Researcher: The target is an AsnC family transcriptional regulator from Nitrososphaerota.

Target sequence: MVKSKLIKKFTIDVNDKELGYAVKSLTGINMDSKQRDVVIEELFKIPGVREISEVTGRFDILVIMFAKNLPEMHRLISEEIGKIQGIVSSESFIEMKRRKKQMPYMIDL

Starting minibinder: SPSNFSPEELAFFAEVEAMAEALEERREELGLPSLYGAMEGPDGNRYYAYATDSEYFEEAALEAFREFDQ

In silico complex, binder last:
């Protein structure tokens, strides 16, 4: 009953664009450890921020963000995040191109 | 709708769009689940445009971040 990988998860990708959010990012942030709580508080004030995860490794936190288009995403990263005191650096993965009309299909007989 | 972007910002947006499209074509040719390219924005931040199956965006980005953690 586990042939899902052969049929890959095909979904209809309508949710983000139907809600006015067509661009997604995963942004890694390094920050001054003494300002962690303030940085996280300021990040959550940004309307497009969906989730913040405290992590170890290359980054101190990972932020999932949504915006209506690429110019707006860039302004969020460069202006809204860029003005937060305590952030040392950031790097952003931006989803720009997606496959459409995917449907989950896990029927195994 | 008022959107006044500098020439540098407009060029950056076009570059991101072009890279994402080229990466999607290349990803299909190679049969890969994901492919990305790095660039620097006019703000000095590092950006990664990528092509992937949409359900794996977060996993692909995390894997790429681990590669840069070397």
């Amino acid at each position: 009953m586990v042939k899902s990988k052969l049929i890959k998860k095909f979904t209809i990708d309508v949710n983000d664009k139907e809600l006015g959010y067509a661009v997604k990012s995963l942004t890694g942030i390094n920050m001054d450890s003494k300002q962690r709580d303030v940085v996280i508080e300021e990040l959550f004030k940004i309307p497009g921020v969906r989730e913040i995860s405290e992590v170890t490794g290359r980054f101190d936190i990972l932020v999932i963000m949504f915006a209506k288009n690429l110019p707006e995403m860039h302004r969020l990263i460069s202006e809204e995040i860029g003005k937060i005191q305590g952030i040392v650096s950031s790097e952003s993965f931006i989803e720009m191109k997606r496959r459409k009309k995917q449907m989950p299909y896990m029927i195994d007989l | 709708s008022p959107s006044n972007f500098s020439p540098e910002e407009l060029a950056f947006f076009a570059e991101v769009e072009a890279m994402a499209e080229a990466l999607e074509e290349r990803r299909e040719e190679l049969g890969l689940p994901s492919l990305y390219g790095a660039m620097e924005g006019p703000d000095g931040n590092r950006y990664y445009a990528y092509a992937t199956d949409s359900e794996y965006f977060e996993e692909a980005a995390l894997e790429a971040f681990r590669e840069f953690d070397q």

Modeller: All structures and binding changes here are computed predictions, unconfirmed by measurement.

Researcher: What does Y50L/F68L do to the starting binder?

Modeller: Computed binding goes up sharply, and this candidate becomes the template. The start has no reliable pose, whereas both leucines, on the binder's second strand and second helix, now rest against target F93. Smaller hydrophobic side chains may fit better around that ring, though this pair alone can't apportion the credit.

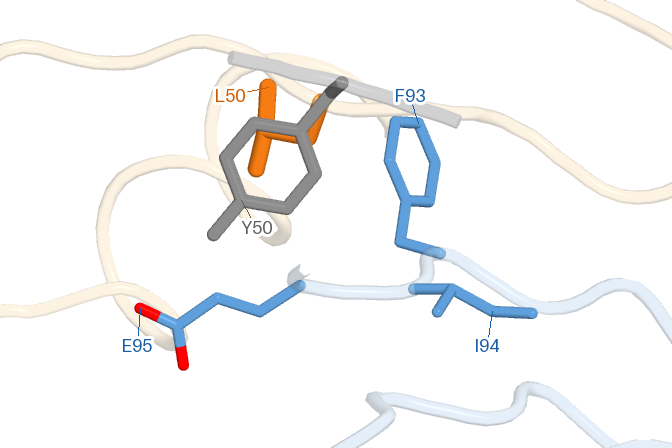
Y50L near target F93, I94 and E95, with the old side chain gray, the new one orange and target residues blue. These views use one predicted model apiece and draw its polar contacts as dashes; the description keeps to bonds found in a majority of the models.

Researcher: And F65W, on the second helix?

Modeller: It underperforms badly in silico. Binder F65 touches target L26, F59 and F93, but tryptophan keeps only L26. The pose shifts, and other binder contacts with target E91 and F93 disappear, suggesting this template can't accommodate the larger ring.

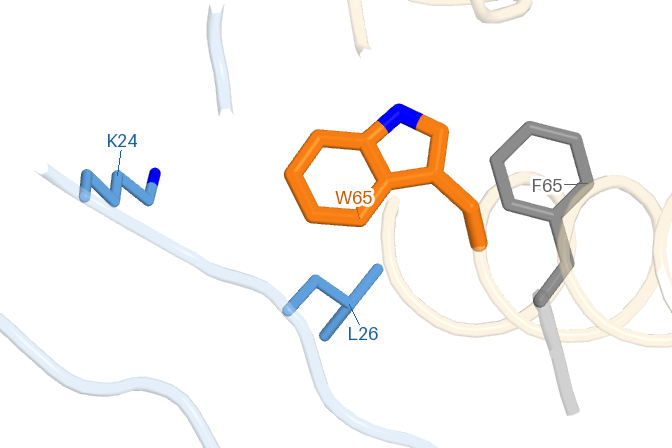
F65W near target K24 and L26, with the old binder overlaid on the new pose.

Researcher: What about F13V, on the first helix?

Modeller: Predicted binding is greatly reduced. Binder F13 lies against L70, P71 and H74 on a target helix, and with valine no dependable pose emerges. Valine is probably too short to cover that patch.

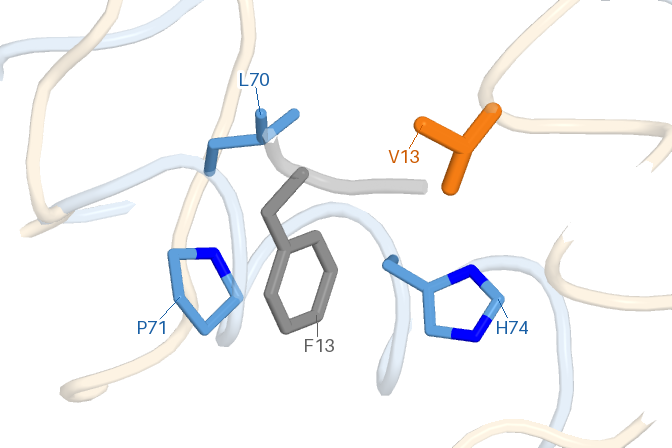
F13V overlaid on the earlier pose, beside target L70, P71 and H74.

Researcher: How does N45Y/T52W fare, on the second strand?

Modeller: Computed binding drops steeply. Binder N45 only grazes target I77, S78 and S90, and binder T52 has no stable contact, yet the candidate loses any convincing placement. Either bulky ring might crowd the interface or disturb the binder's fold.

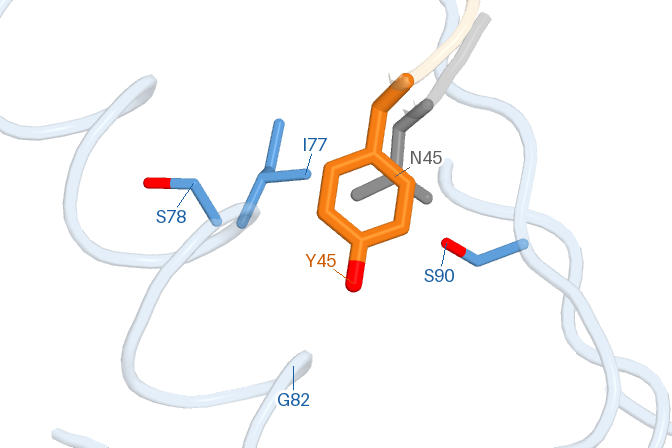
N45Y with target I77, S78, G82 and S90.

Researcher: Does F57M change anything?

Modeller: It falls far below the template in silico. From the binder's second helix, F57 spans two target stretches, K24 to L26 and F93 to E95. Methionine leaves the pose uncertain, perhaps because a flexible chain can't replace a broad, flat ring.

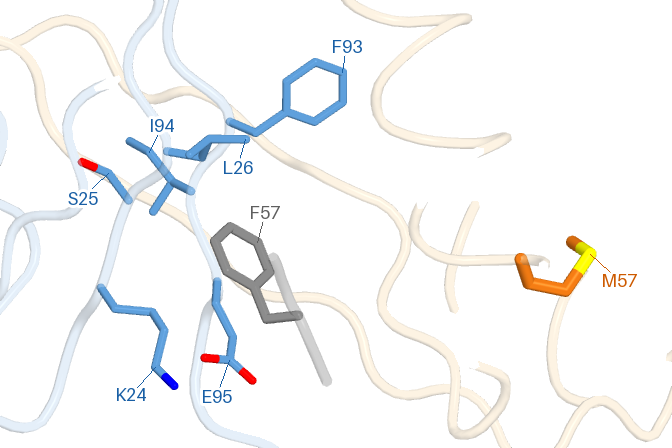
F57M overlaid on the earlier pose, among target K24, L26, F93 and E95.

Researcher: What happens with V16F, on the first helix?

Modeller: Predicted binding is improved, and the template takes this edit. Valine reaches only target L70, while phenylalanine adds target I94 and M96. Bridging the target's helix and strand plausibly buries more hydrophobic surface, although binder Y47 loses contact with target S92.

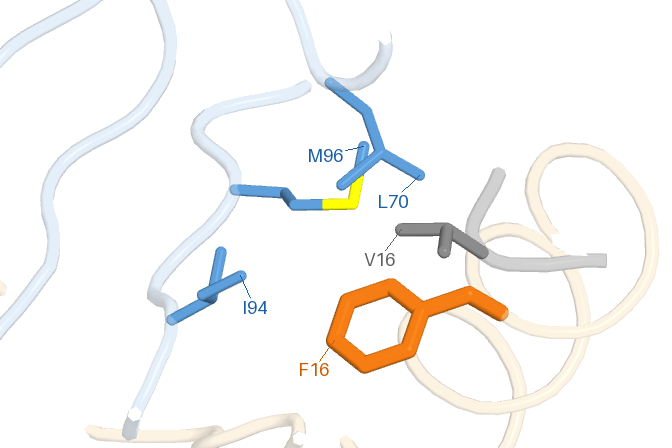
V16F with target L70, I94 and M96.

Researcher: And S54T/A64S?

Modeller: Computed binding goes down substantially. Binder loop residue S54 hydrogen-bonds to target E95, and binder A64 touches target F93. Neither replacement holds a contact, and the pose moves. Threonine's branching may distort the loop, or serine may be too polar beside the ring.

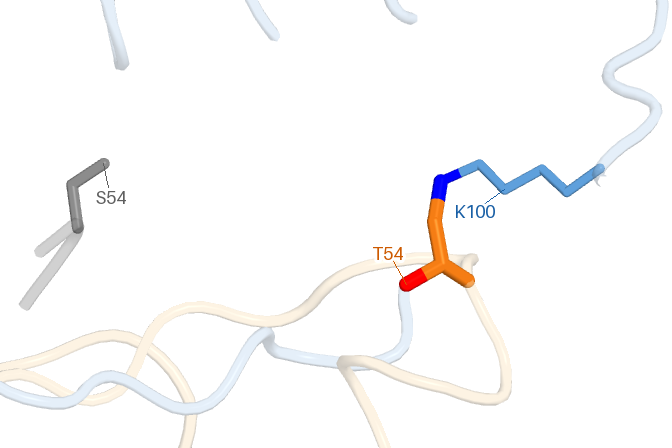
S54T with target K100, the old binder overlaid on the new pose.

Researcher: What does Y47W do on the second strand?

Modeller: It underperforms in silico. Tryptophan keeps tyrosine's contacts with target H74, I77 and I94 and adds L70 and M73. Other contacts form too, while binder F12 leaves target H74. The contacts don't readily explain the decline.

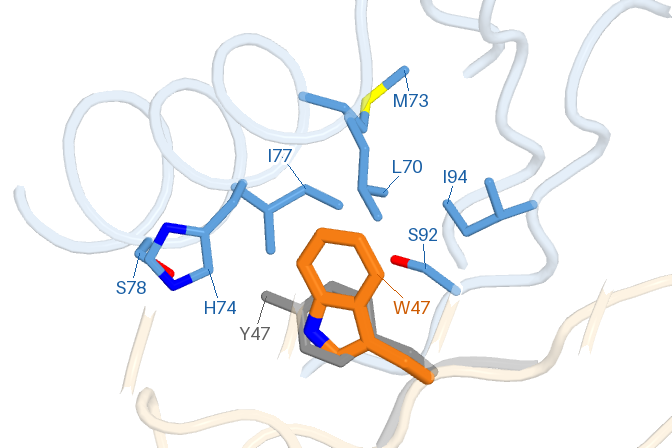
Y47W among target L70, M73, H74, I77 and I94.

Researcher: What about L68F, restoring the starting residue?

Modeller: Predicted binding is reduced, so leucine stays. Binder L68 sits against target F93, whereas phenylalanine meets target R58 instead. This isolates one of the first two edits and suggests that leucine's fit beside F93 contributes.

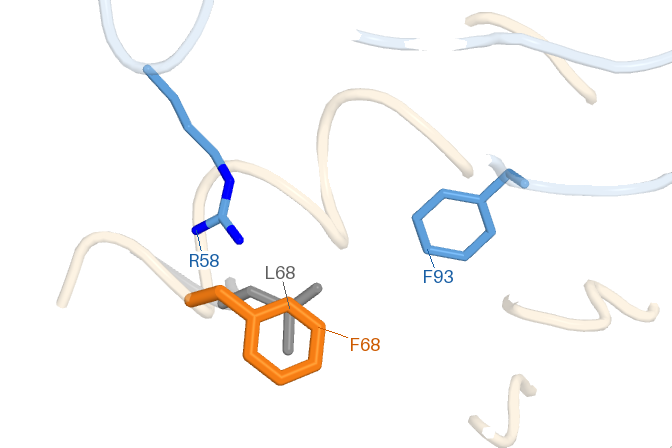
L68F with target R58 and F93.

Researcher: How does F65Y compare?

Modeller: Predicted binding is essentially unchanged, and the template keeps F65. Tyrosine retains packing with target L26, F59 and F93, adds R58, and hydrogen-bonds to the target backbone at L26 and E91. Those bonds may merely repay the cost of taking the hydroxyl out of water.

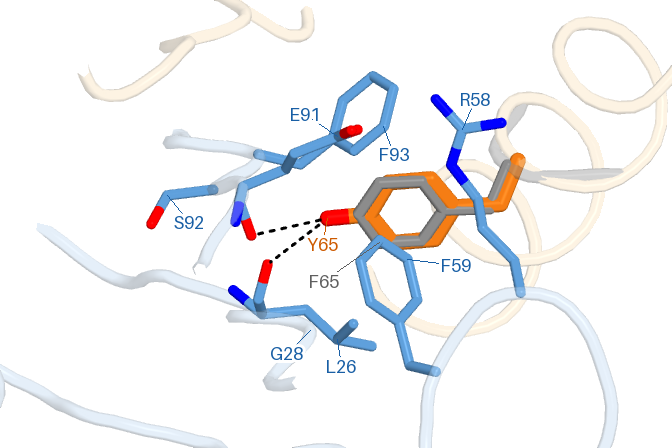
F65Y among target L26, R58, F59, E91 and F93.

Researcher: And Y48V/F57Q?

Modeller: Computed binding falls sharply, with no trustworthy pose. Binder Y48 pairs its backbone with target S92 and I94, while its side chain hydrogen-bonds to target E91 and leans on F93. Binder F57 also covers F93, so losing both rings probably strips much of that packing, though their shares are unknown.

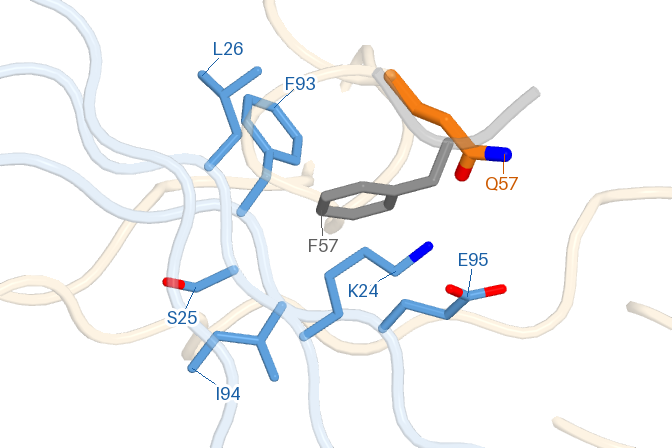
F57Q overlaid on the earlier pose, among target K24, L26, F93 and E95.

Researcher: What comes of F16Y/F65W?

Modeller: It outperforms the template in silico and replaces it. Binder Y16 keeps phenylalanine's packing and adds a hydrogen bond to the backbone of target I94. Binder W65 retains target L26, F59, E91 and F93, adds R58 and S92, and hydrogen-bonds to E91. Some contacts go, including binder L50's backbone bond to target I94.

Neither edit can claim the gain alone. Still, the earlier F65W candidate differs only in having V16, so tryptophan's fit appears to depend on position 16.

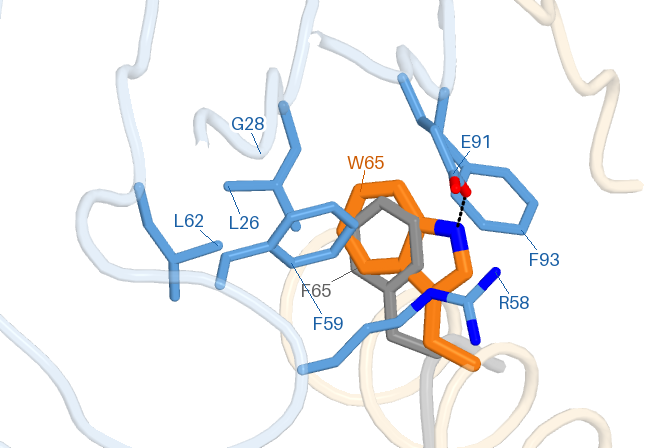
F65W among target L26, R58, F59, E91 and F93.

Researcher: What about Y47M/Y48F?

Modeller: Predicted binding is strongly reduced, and the binder can't be placed reliably. Methionine removes the ring lying against target H74, I77 and I94, while phenylalanine lacks the hydroxyl for bonding to target E91. Either loss could be responsible.

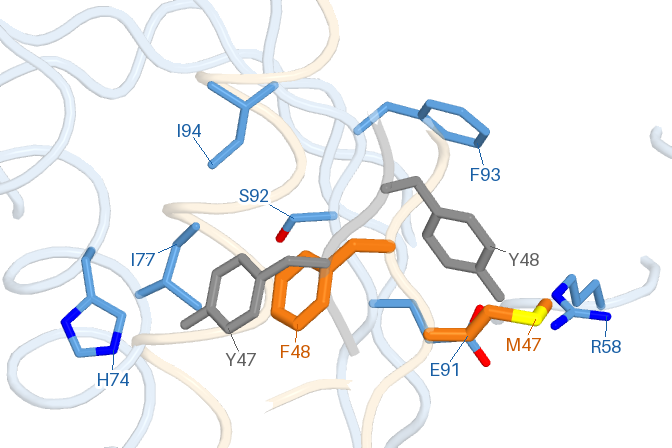
Y47M/Y48F overlaid on the earlier pose, near target H74, I77, E91 and F93.

Researcher: How does F57V/A61V do, on the second helix?

Modeller: It underperforms by a wide margin in silico. Binder F57 contacts target F93, I94 and E95, but valine merely brushes E95. At binder position 61, valine adds target L26 to alanine's F93 contact, which may either fail to compensate or introduce crowding.

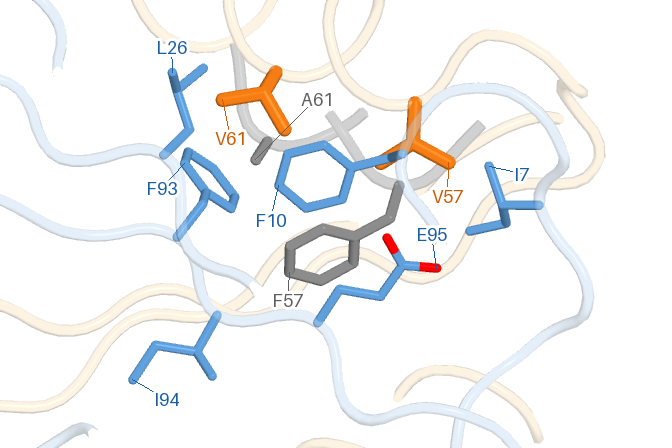
F57V/A61V near target L26, F93, I94 and E95.

Researcher: And Y48R/A61K?

Modeller: Computed binding goes far down, leaving no credible pose. Both original residues touch target F93. Placing long, positively charged side chains at that hydrophobic patch is likely costly, even with acidic target E91 nearby.

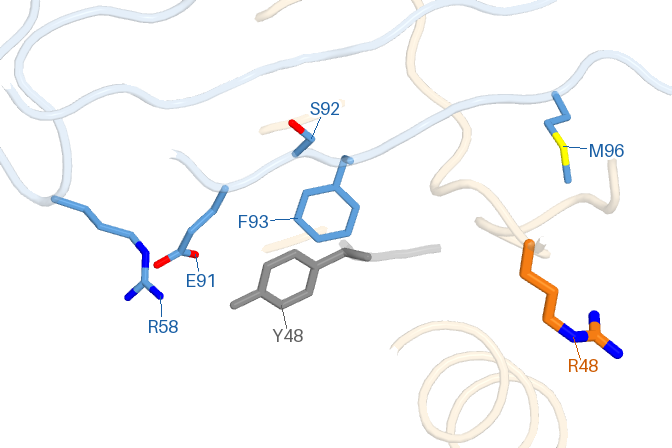
Y48R overlaid on the earlier pose, near target R58, E91, S92 and F93.

Researcher: What is the effect of F13L/D69L?

Modeller: Predicted binding is much reduced. Binder L13 still reaches target L70, P71 and H74, though perhaps less snugly than a ring. Binder L69 touches target R58 but can't keep aspartate's salt bridge. Binder W65 also loses its hydrogen bond, and binder E9 approaches the like-charged target E79, so several causes are possible.

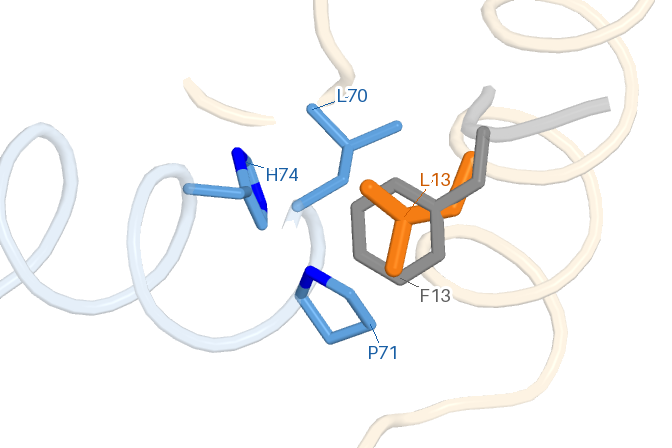
F13L with target L70, P71 and H74.

Researcher: What about F5L/A61I?

Modeller: This candidate underperforms heavily in silico. Binder loop position 5 still touches target P71, and isoleucine adds target L26 to alanine's F93 contact. However, binder F57 leaves target F93 and I94, and binder N45 loses its hydrogen bond to target S90. Bulk at 61 may displace F57, although F5L could contribute too.

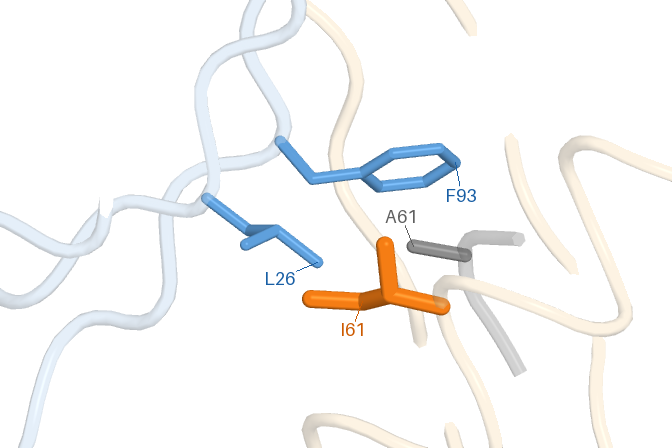
A61I with target L26 and F93.

Researcher: Which candidate ranks highest overall?

Modeller: The template carrying V16Y/Y50L/F65W/F68L relative to the start. Its predicted binding is greatly improved, and its interface is modelled with confidence.

Final sequence: SPSNFSPEELAFFAEYEAMAEALEERREELGLPSLYGAMEGPDGNRYYALATDSEYFEEAALEAWRELDQ

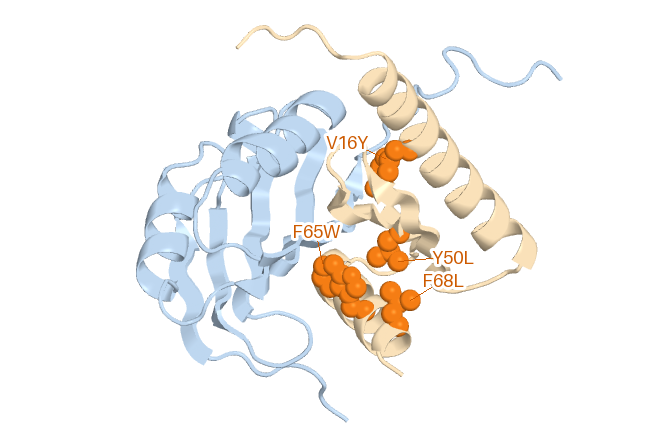
The final complex, with the target pale blue, the binder pale orange and side chains differing from the start as orange spheres.

Researcher: What does this target want from a binder?

Modeller: The predictions favor a strand that pairs with the target backbone at S92 and I94, through binder R46 and Y48, and close hydrophobic packing around target F93. On the binder, that means aromatics at 48, 57 and 65, leucine at 50 and alanines at 61 and 64, with leucine preferred over phenylalanine at 68. The evidence for 48, 50, 61 and 64 comes only from paired edits.

Along the target helix from L70 to I77, they favor binder F13, Y47 and an aromatic at 16 that also reaches target I94 and M96. Polar partners complete the modelled interface: binder Y48 and W65 hydrogen-bond to target E91, while binder E58 and D69 form salt bridges with target K24 and R58.

The predictions discourage removing the rings at binder 13 and 57, enlarging 47 or 61, and putting charge beside target F93. Extra contacts alone don't ensure better computed binding, and tryptophan at 65 is favored here only alongside Y16.